Minibinder design against a Bacteroidales flavodoxin-like domain

A phenylalanine on a short helix of the target sits between two helices of the starting binder, with methionine and isoleucine side chains beside it and lysines in the loops nearby. The target is a flavodoxin-like domain-containing protein from a Bacteroidales bacterium, and the binder has 80 residues. All structures and binding effects here are computed, and only experiments could confirm them.

Target sequence: MVGEFRVGRKQIINIINMKTAIIYYSKKGTTQKVAKIISEKLNSEEDLINLKQNTPLDISSYDRIIIGTPIYAGNSSKKVKKFITANQHHLLKKEIGLYVCGMEKEEEKQREELERAYPKELIDKAKSKQFLGGEFLFENMNFFERMIIKKIAKTDKSISALNHQNIDRFIQDISL

Starting binder: DEEVDEEDEADAGLSPALRARRREARRLVVRLIREDEGLDLTSPAGHQRVRRLVAPVFESDAELNGFMASFLEIVAMAAQ

The two are predicted to dock like this:
């Protein structure tokens, strides 16, 4: 690794770490859980920012931006799309990681969902991009949500299907 | 006549009056689900049925659209 082989200024800079934000939308916590896992594995100080909060966000100070969105019935978060549209020219100047969380099992469809969630320019630029799996946690739902889910789904069993291999690959790619 | 609704995170930051209107809308939807065994909440017709049911509860299209957006997100999550 470059930082380990070199003596002097560059090696010290690599140790200091890039200023990173992990910016995501998460209603039920899975995309946030993944953001926390990524933060723990990067072993640096990341700002974790959930776009569910309608707080103005200035990304100018970050060197690296990781963006995450859930996929519900094939569609990514409108809040994530809006954030990207508002900030795209800044984002194109930064180191980028992209992830999606969803329950799709077929790899080709997973790839399609990832590529549909983000503009092509960000997909092409991203240093790391992965479908990281997802969860369906029935016990974290309130009464109203459970009534709707019972009406639609045939099961009340929680499922956690995070793709830990892809999470590790995401971390490996973004770290280099 | 449903159970007292728990707090709903979708209502965070809303005025007390709007929260009360959203609770009433949720009660109507739960009643509809229980009374209409053939209802398909994933269909456009089902979406419109719910919209028509809850529209009188709200004071504006903006309030109604906000509720419907929150409701449809749950539907999408459940249908995956």
């Amino acid at each position: 690794m470059v930082g380990e082989f070199r003596v002097g200024r560059k090696q010290i800079i690599n140790i200091i770490n890039m200023k990173t934000a992990i910016i995501y939308y998460s209603k039920k916590g899975t995309t946030q859980k993944v953001a926390k896992i990524i933060s723990e594995k990067l072993n640096s100080e990341e700002d974790l920012i959930n776009l569910k909060q309608n707080t103005p966000l200035d990304i100018s100070s970050y060197d690296r931006i990781i963006i995450g969105t859930p996929i519900y019935a094939g569609n990514s978060s409108k809040k994530v799309k809006k954030f990207i549209t508002a900030n795209q020219h800044h984002l194109l100047k930064k180191e980028i990681g992209l992830y999606v969380c969803g329950m799709e099992k077929e790899e080709e469809k997973q790839r399609e969902e990832l590529e549909r969630a983000y503009p092509k320019e960000l997909i092409d630029k991203a240093k790391s991009k992965q479908f990281l799996g997802g969860e369906f946690l029935f016990e974290n739902m309130n009464f109203f949500e459970r009534m709707i889910i019972k009406k639609i789904a045939k099961t009340d069993k929680s499922i956690s299907a995070l793709n830990h291999q892809n999470i590790d690959r995401f971390i490996q790619d973004i770290s280099l | 006549d449903e159970e007292v609704d728990e707090e709903d995170e979708a209502d965070a930051g809303l005025s007390p009056a709007l929260r009360a209107r959203r609770r009433e809308a949720r009660r109507l939807v739960v009643r509809l689900i229980r009374e209409d065994e053939g209802l398909d909440l994933t269909s456009p017709a089902g979406h419109q049925r719910v919209r028509r049911l809850v529209a009188p509860v709200f004071e504006s299209d903006a309030e109604l659209n906000g509720f419907m957006a929150s409701f449809l997100e749950i539907v999408a999550m459940a249908a995956q």

That phenylalanine is target F144, part of a hydrophobic face with F143, M147, I148, I149 and I152. Binder helices 1 and 3 cover this face, while the acidic N-terminal loop reaches target N142, F143 and K52. Each candidate is built on the working design, the best so far, and compared with it. Mutations always refer to the binder.

Candidate 1. Flag on T42->R: probably no change in predicted affinity. This loop position rests against target I152 as either threonine or arginine, whose aliphatic stem may serve as well as the threonine methyl. Binder F71 loses contact with target F144, and binder E73 its hydrogen bond to target Y25, at no evident net cost. T42 stays.

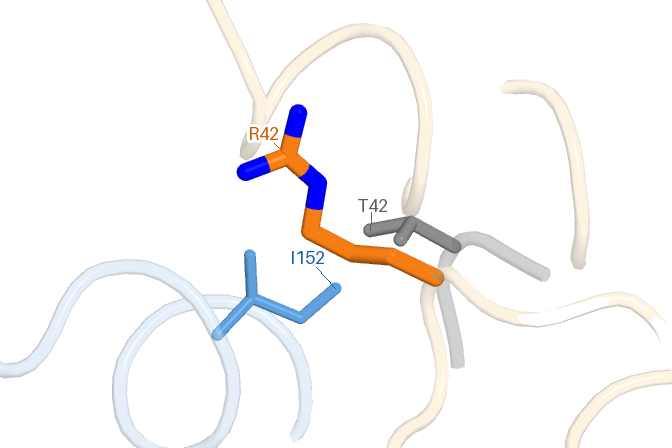
T42->R beside target I152, with the old side chain in gray, the new one in orange and target residues in blue. Each close-up shows one of several predicted models, with close polar atoms joined by dashes; the discussion ignores those that don't recur across predictions.

Candidate 2. For E73->I with A76->E, both in helix 3, predicted binding is lower. E73 makes a salt bridge to target K27, hydrogen-bonds to Y25 and touches Y72; isoleucine keeps only the Y72 contact. Position 76 shifts from target Y72 to A73. Losing the polar partners is a plausible cause, though the two mutations cannot be separated. Neither is kept.

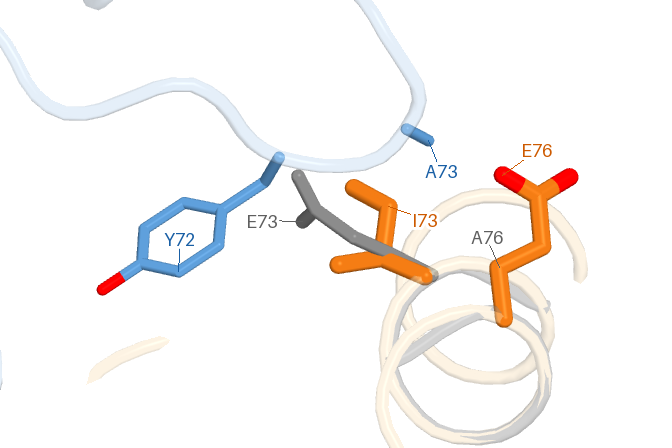
E73->I and A76->E near target Y72 and A73, with the old binder laid onto the new pose.

Candidate 3. Once E6->Y and Q80->F are made, the binder is expected to grip the target more tightly. In the N-terminal loop, Y6 trades a hydrogen bond to the backbone of target F143 for packing against that residue. At the C-terminus, glutamine only grazes the target, whereas F80 settles against M103 and F136. Both rings probably bury nonpolar surface, but their shares of the gain are unknown. Both enter the working design.

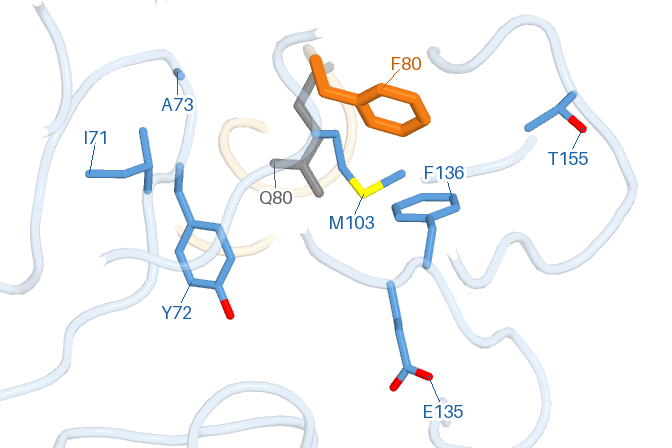
Q80->F among target residues including Y72, M103 and F136.

Candidate 4. The predicted affinity with Y6->K and D8->M trails that of the working design. K6 finds no stable partner in place of target F143. M8 removes a negative charge near target E145, but also gives up the hydrogen bond to N142 and hardly reaches the surface. Either lost interaction could matter, and the pair is dropped.

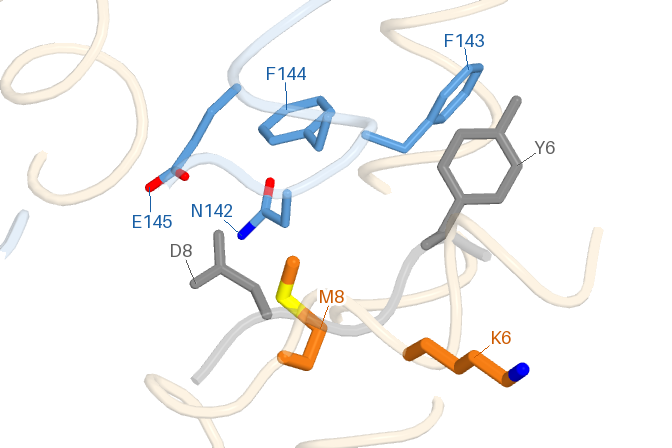
Y6->K and D8->M near target N142, F143, F144 and E145.

Candidate 5. What D8->L and E73->F do in the model is reduce binding. L8 lies against target E145 and cannot hydrogen-bond to N142. F73 touches target K27 and Y72 without the salt bridge, and binder A76 loses its hold on target Y72 and A73. As in candidate 2, a nonpolar residue seems a poor substitute for the acid facing K27, although a second mutation again clouds the reading. Both are discarded.

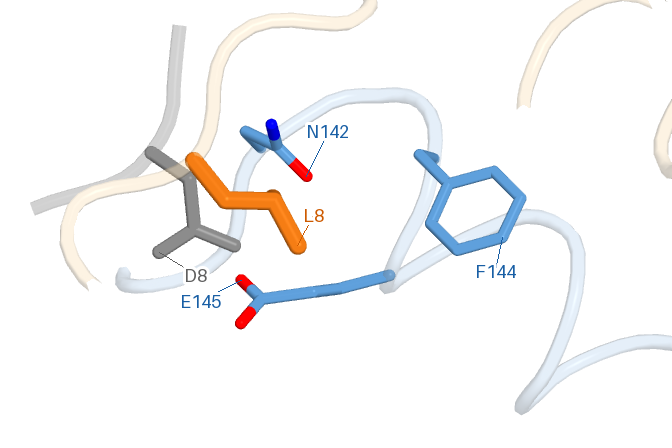
D8->L near target N142, F144 and E145.

Candidate 6. In the computational screen, A10->D is predicted to strengthen binding. The loop alanine has no lasting contact, while aspartate forms salt bridges to both target K27 and K52. One carboxylate between two positive charges is the likely source of the gain, which comes even though binder D8 loses its hydrogen bond to target N142. D10 joins Y6 and F80 in the working design.

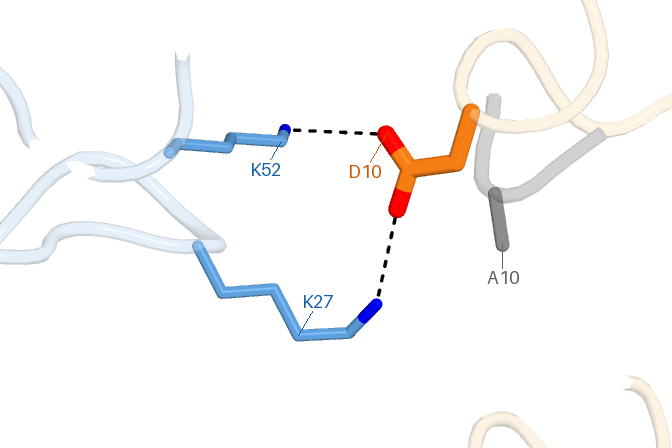
A10->D with target K27 and K52.

Candidate 7. Flag on E7->L with R26->Y: possible loss of predicted affinity. Loop position 7 only brushes target N142 either way, and position 26 in helix 1 meets target F144 as either residue. Elsewhere, binder Y6 gains contacts with target N142 and F144, and binder L41 leaves target K151. These shifts do not clearly explain the decline. The pair is set aside.

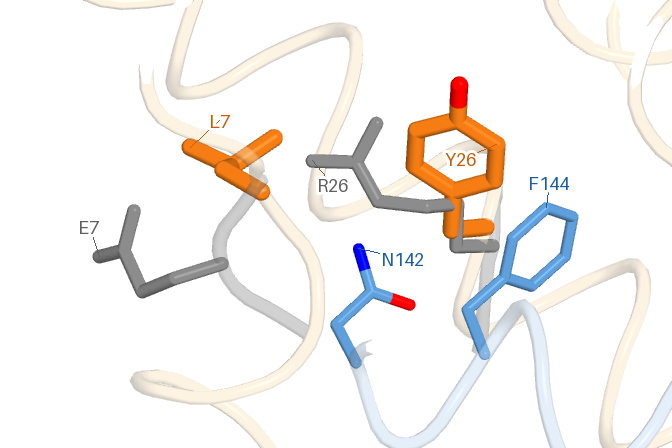
E7->L and R26->Y near target N142 and F144.

Candidate 8. For I74->V, computed binding holds about steady. One carbon shorter, this helix 3 side chain still touches target E145 and I148 but no longer reaches F144. Binder R26, V29 and V30 also cover that ring, which may be why the trim is tolerated. I74 remains.

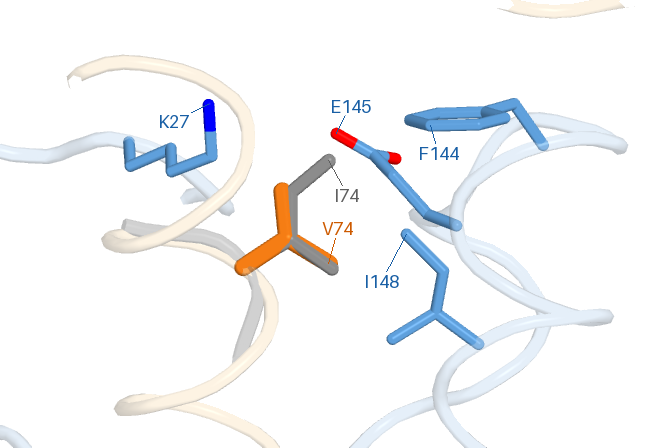
I74->V near target F144, E145 and I148.

Candidate 9. With Y6->H and D10->N in place, the binder is predicted to hold the target more loosely. Histidine does not maintain the tyrosine's contact with target F143. Asparagine has the shape of aspartate without its charge, so the salt bridges to target K27 and K52 give way to a hydrogen bond to K27. New hydrogen bonds from binder D5 and D8 apparently fail to compensate. Neither mutation is kept.

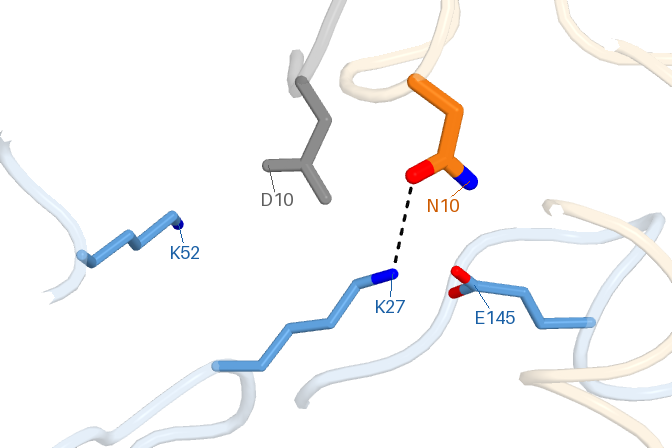
D10->N near target K27, K52 and E145.

Candidate 10. The modelled affinity with D10->Q and V29->W falls far below that of the working design. Q10 merely leans on target K27, with no salt bridges. In helix 1, W29 spreads from target F144 onto M147 and I148, while binder I33 loses target I148 and binder Y6 loses target F143. The bulky ring may displace its neighbours, compounding the loss of charge. Both are dropped.

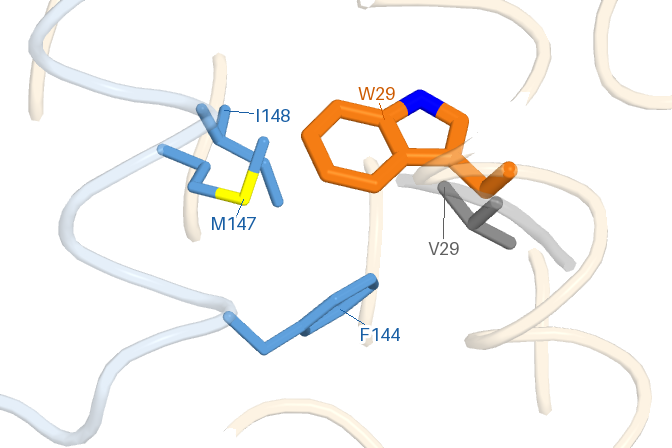
V29->W against target F144, M147 and I148.

Candidate 11. D5->A and R34->N essentially leave predicted binding as it was. Loop position 5 touches target F143 with or without its carboxylate. In helix 1, the long arginine lies along target M147, which the shorter asparagine scarcely reaches. Neither original side chain looks essential, and the working design is unchanged.

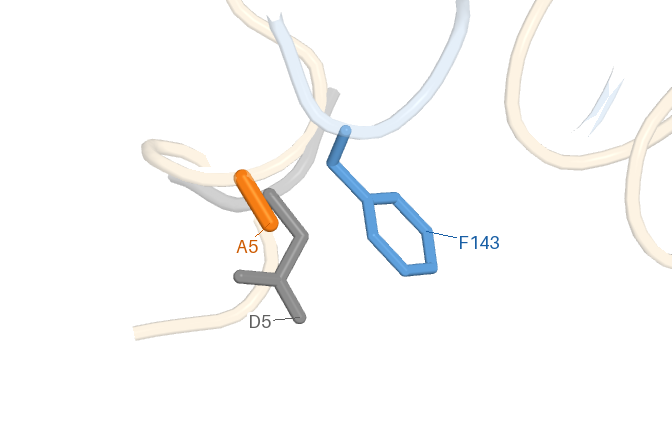
D5->A beside target F143.

Candidate 12. The screen predicts that A78->I with F80->L weakens binding. In helix 3, isoleucine adds target F136 and I148 to the alanine's contacts with I149 and I152. L80 keeps target M103 but loses F136. The larger residue at 78 may crowd a snug site, or leucine may fill the terminal site less well than a ring. A78 and F80 stay.

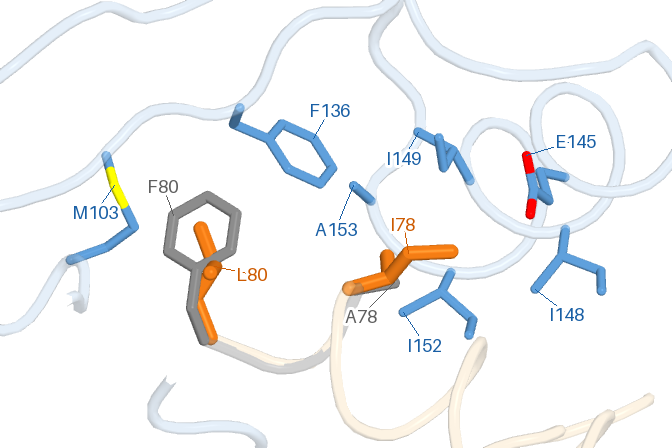
A78->I and F80->L among target M103, F136, I148, I149 and I152.

Candidate 13. Flag on Y6->D with F80->Q: binding is predicted to drop. D6 makes no persistent contact, and Q80 touches target M103 but not F136. Polar contacts appear elsewhere, including a salt bridge from binder E9 to target K28, yet seem not to replace the two rings. This mirrors candidate 3, again without separating the positions. The pair is not adopted.

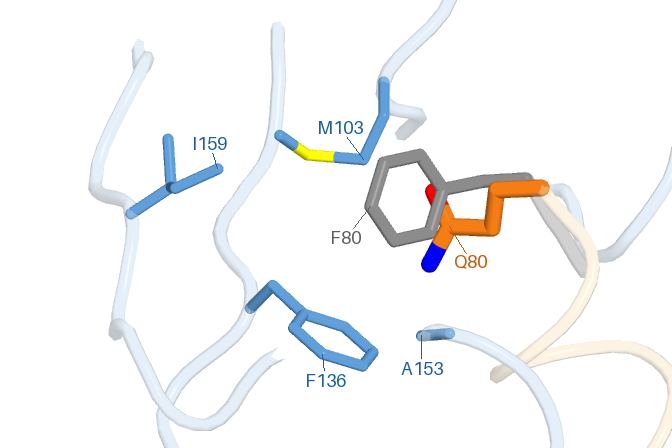
F80->Q near target M103, F136, A153 and I159.

Candidate 14. For V30->M with F71->D, predicted binding is far lower. V30 in helix 1 contacts target F143, F144 and M147, and F71 in helix 3 contacts F144 and I148. The mutant cannot be placed reliably on the target, so its contacts are unknown. Burying a charge at 71 would probably be costly, and methionine may also fit badly at 30. Both are discarded.

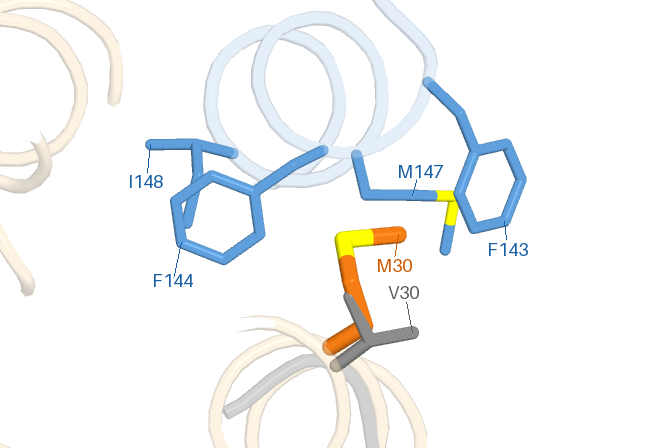
V30->M near target F143, F144, M147 and I148, with the variant laid onto the earlier design's pose.

Candidate 15. After D8->K and D10->E, the binder's grip is expected to loosen. K8 removes the like charge near target E145 but gains no steady contact. E10 keeps the salt bridge to target K27, loses the one to K52 and itself comes close to E145. Binder Y6 also slips from target F143 to N142. Side-chain length may therefore matter at 10 as well as charge. Neither is kept.

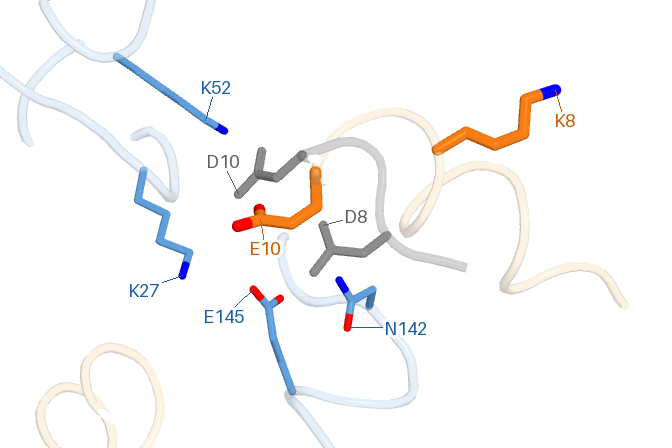
D8->K and D10->E near target K27, K52, N142 and E145.

Candidate 16. The computed affinity with R19->K and E37->P exceeds that of the working design. Position 19 in helix 1 has no regular target contact before or after, and P37 keeps the loop's backbone hydrogen bond to target K151. Elsewhere, binder D8, E73 and F80 gain contacts with target N142, Y25 and T155, respectively. Proline may stiffen the loop in a useful shape, but the mutated residues' own contacts do not explain the gain. Both are carried forward.

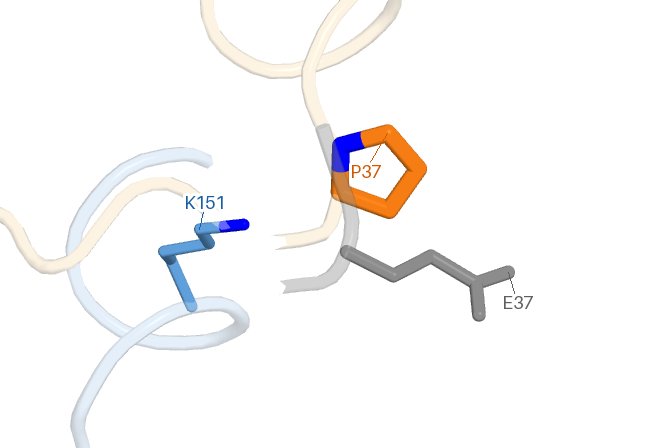
E37->P beside target K151.

Candidate 17. The predicted effect of E9->D is to leave binding much the same. Either acid forms a salt bridge to target K52, so this loop position appears to tolerate a shorter reach. E9 is retained.

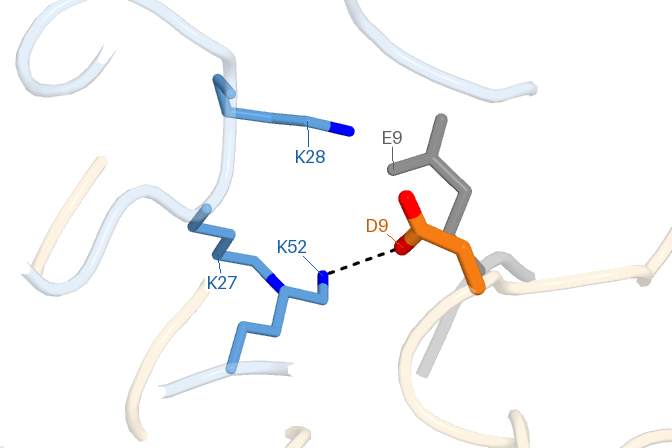
E9->D near target K27, K28 and K52.

Candidate 18. In the screen, M77->Y is predicted to weaken binding. The helix 3 methionine touches target K28 and Y72; tyrosine keeps both and adds F136, M141 and I149, while binder F80 loses target I159. The rigid ring may intrude on the fit of F80, though the contacts do not settle this. M77 stays.

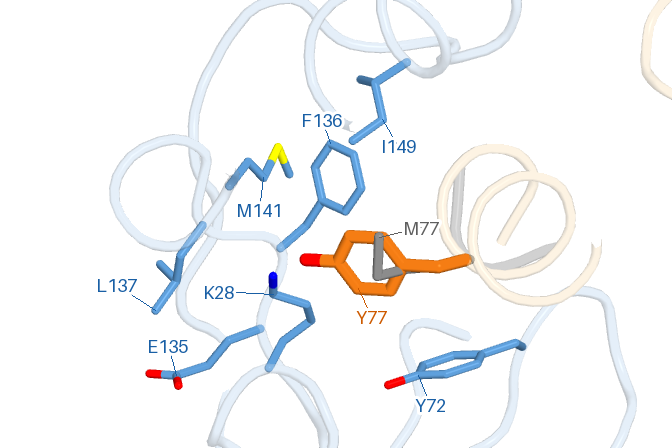
M77->Y among target K28, Y72, F136, M141 and I149.

The best design overall is candidate 16, carrying E6->Y, A10->D, R19->K, E37->P and Q80->F. Its predicted binding is far better than that of the starting design, and its interface is modelled with confidence.

Final binder: DEEVDYEDEDDAGLSPALKARRREARRLVVRLIREDPGLDLTSPAGHQRVRRLVAPVFESDAELNGFMASFLEIVAMAAF

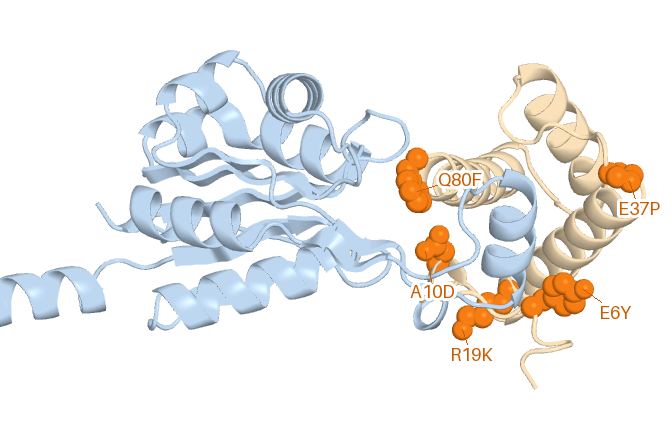
The final complex, with the target in pale blue, the binder in pale orange and side chains that differ from the start as orange spheres.

Against this target, the predictions favor a close-fitting nonpolar core over F144, M147, I148 and I152, supplied by binder V29, V30, I33, F71, I74 (or valine) and A78. They favor aromatic rings at either end, Y6 against target F143 and F80 against target M103 and F136, which improve the design as a pair. Target K27 and K52 are best met by acids: aspartate at binder position 10, the one gain isolated to a single mutation, glutamate at 73 and either acid at 9. The loop after helix 1 holds target K151 through its backbone, with P37 favored in combination with K19.

The predictions argue against tyrosine at 77. With less certainty, since these mutations come in pairs, they also disfavor extra bulk at 29, 30 and 78, a charge at 71, replacing either terminal-region ring, and neutral residues at 10 or 73. Touching more target residues does not by itself improve predicted binding.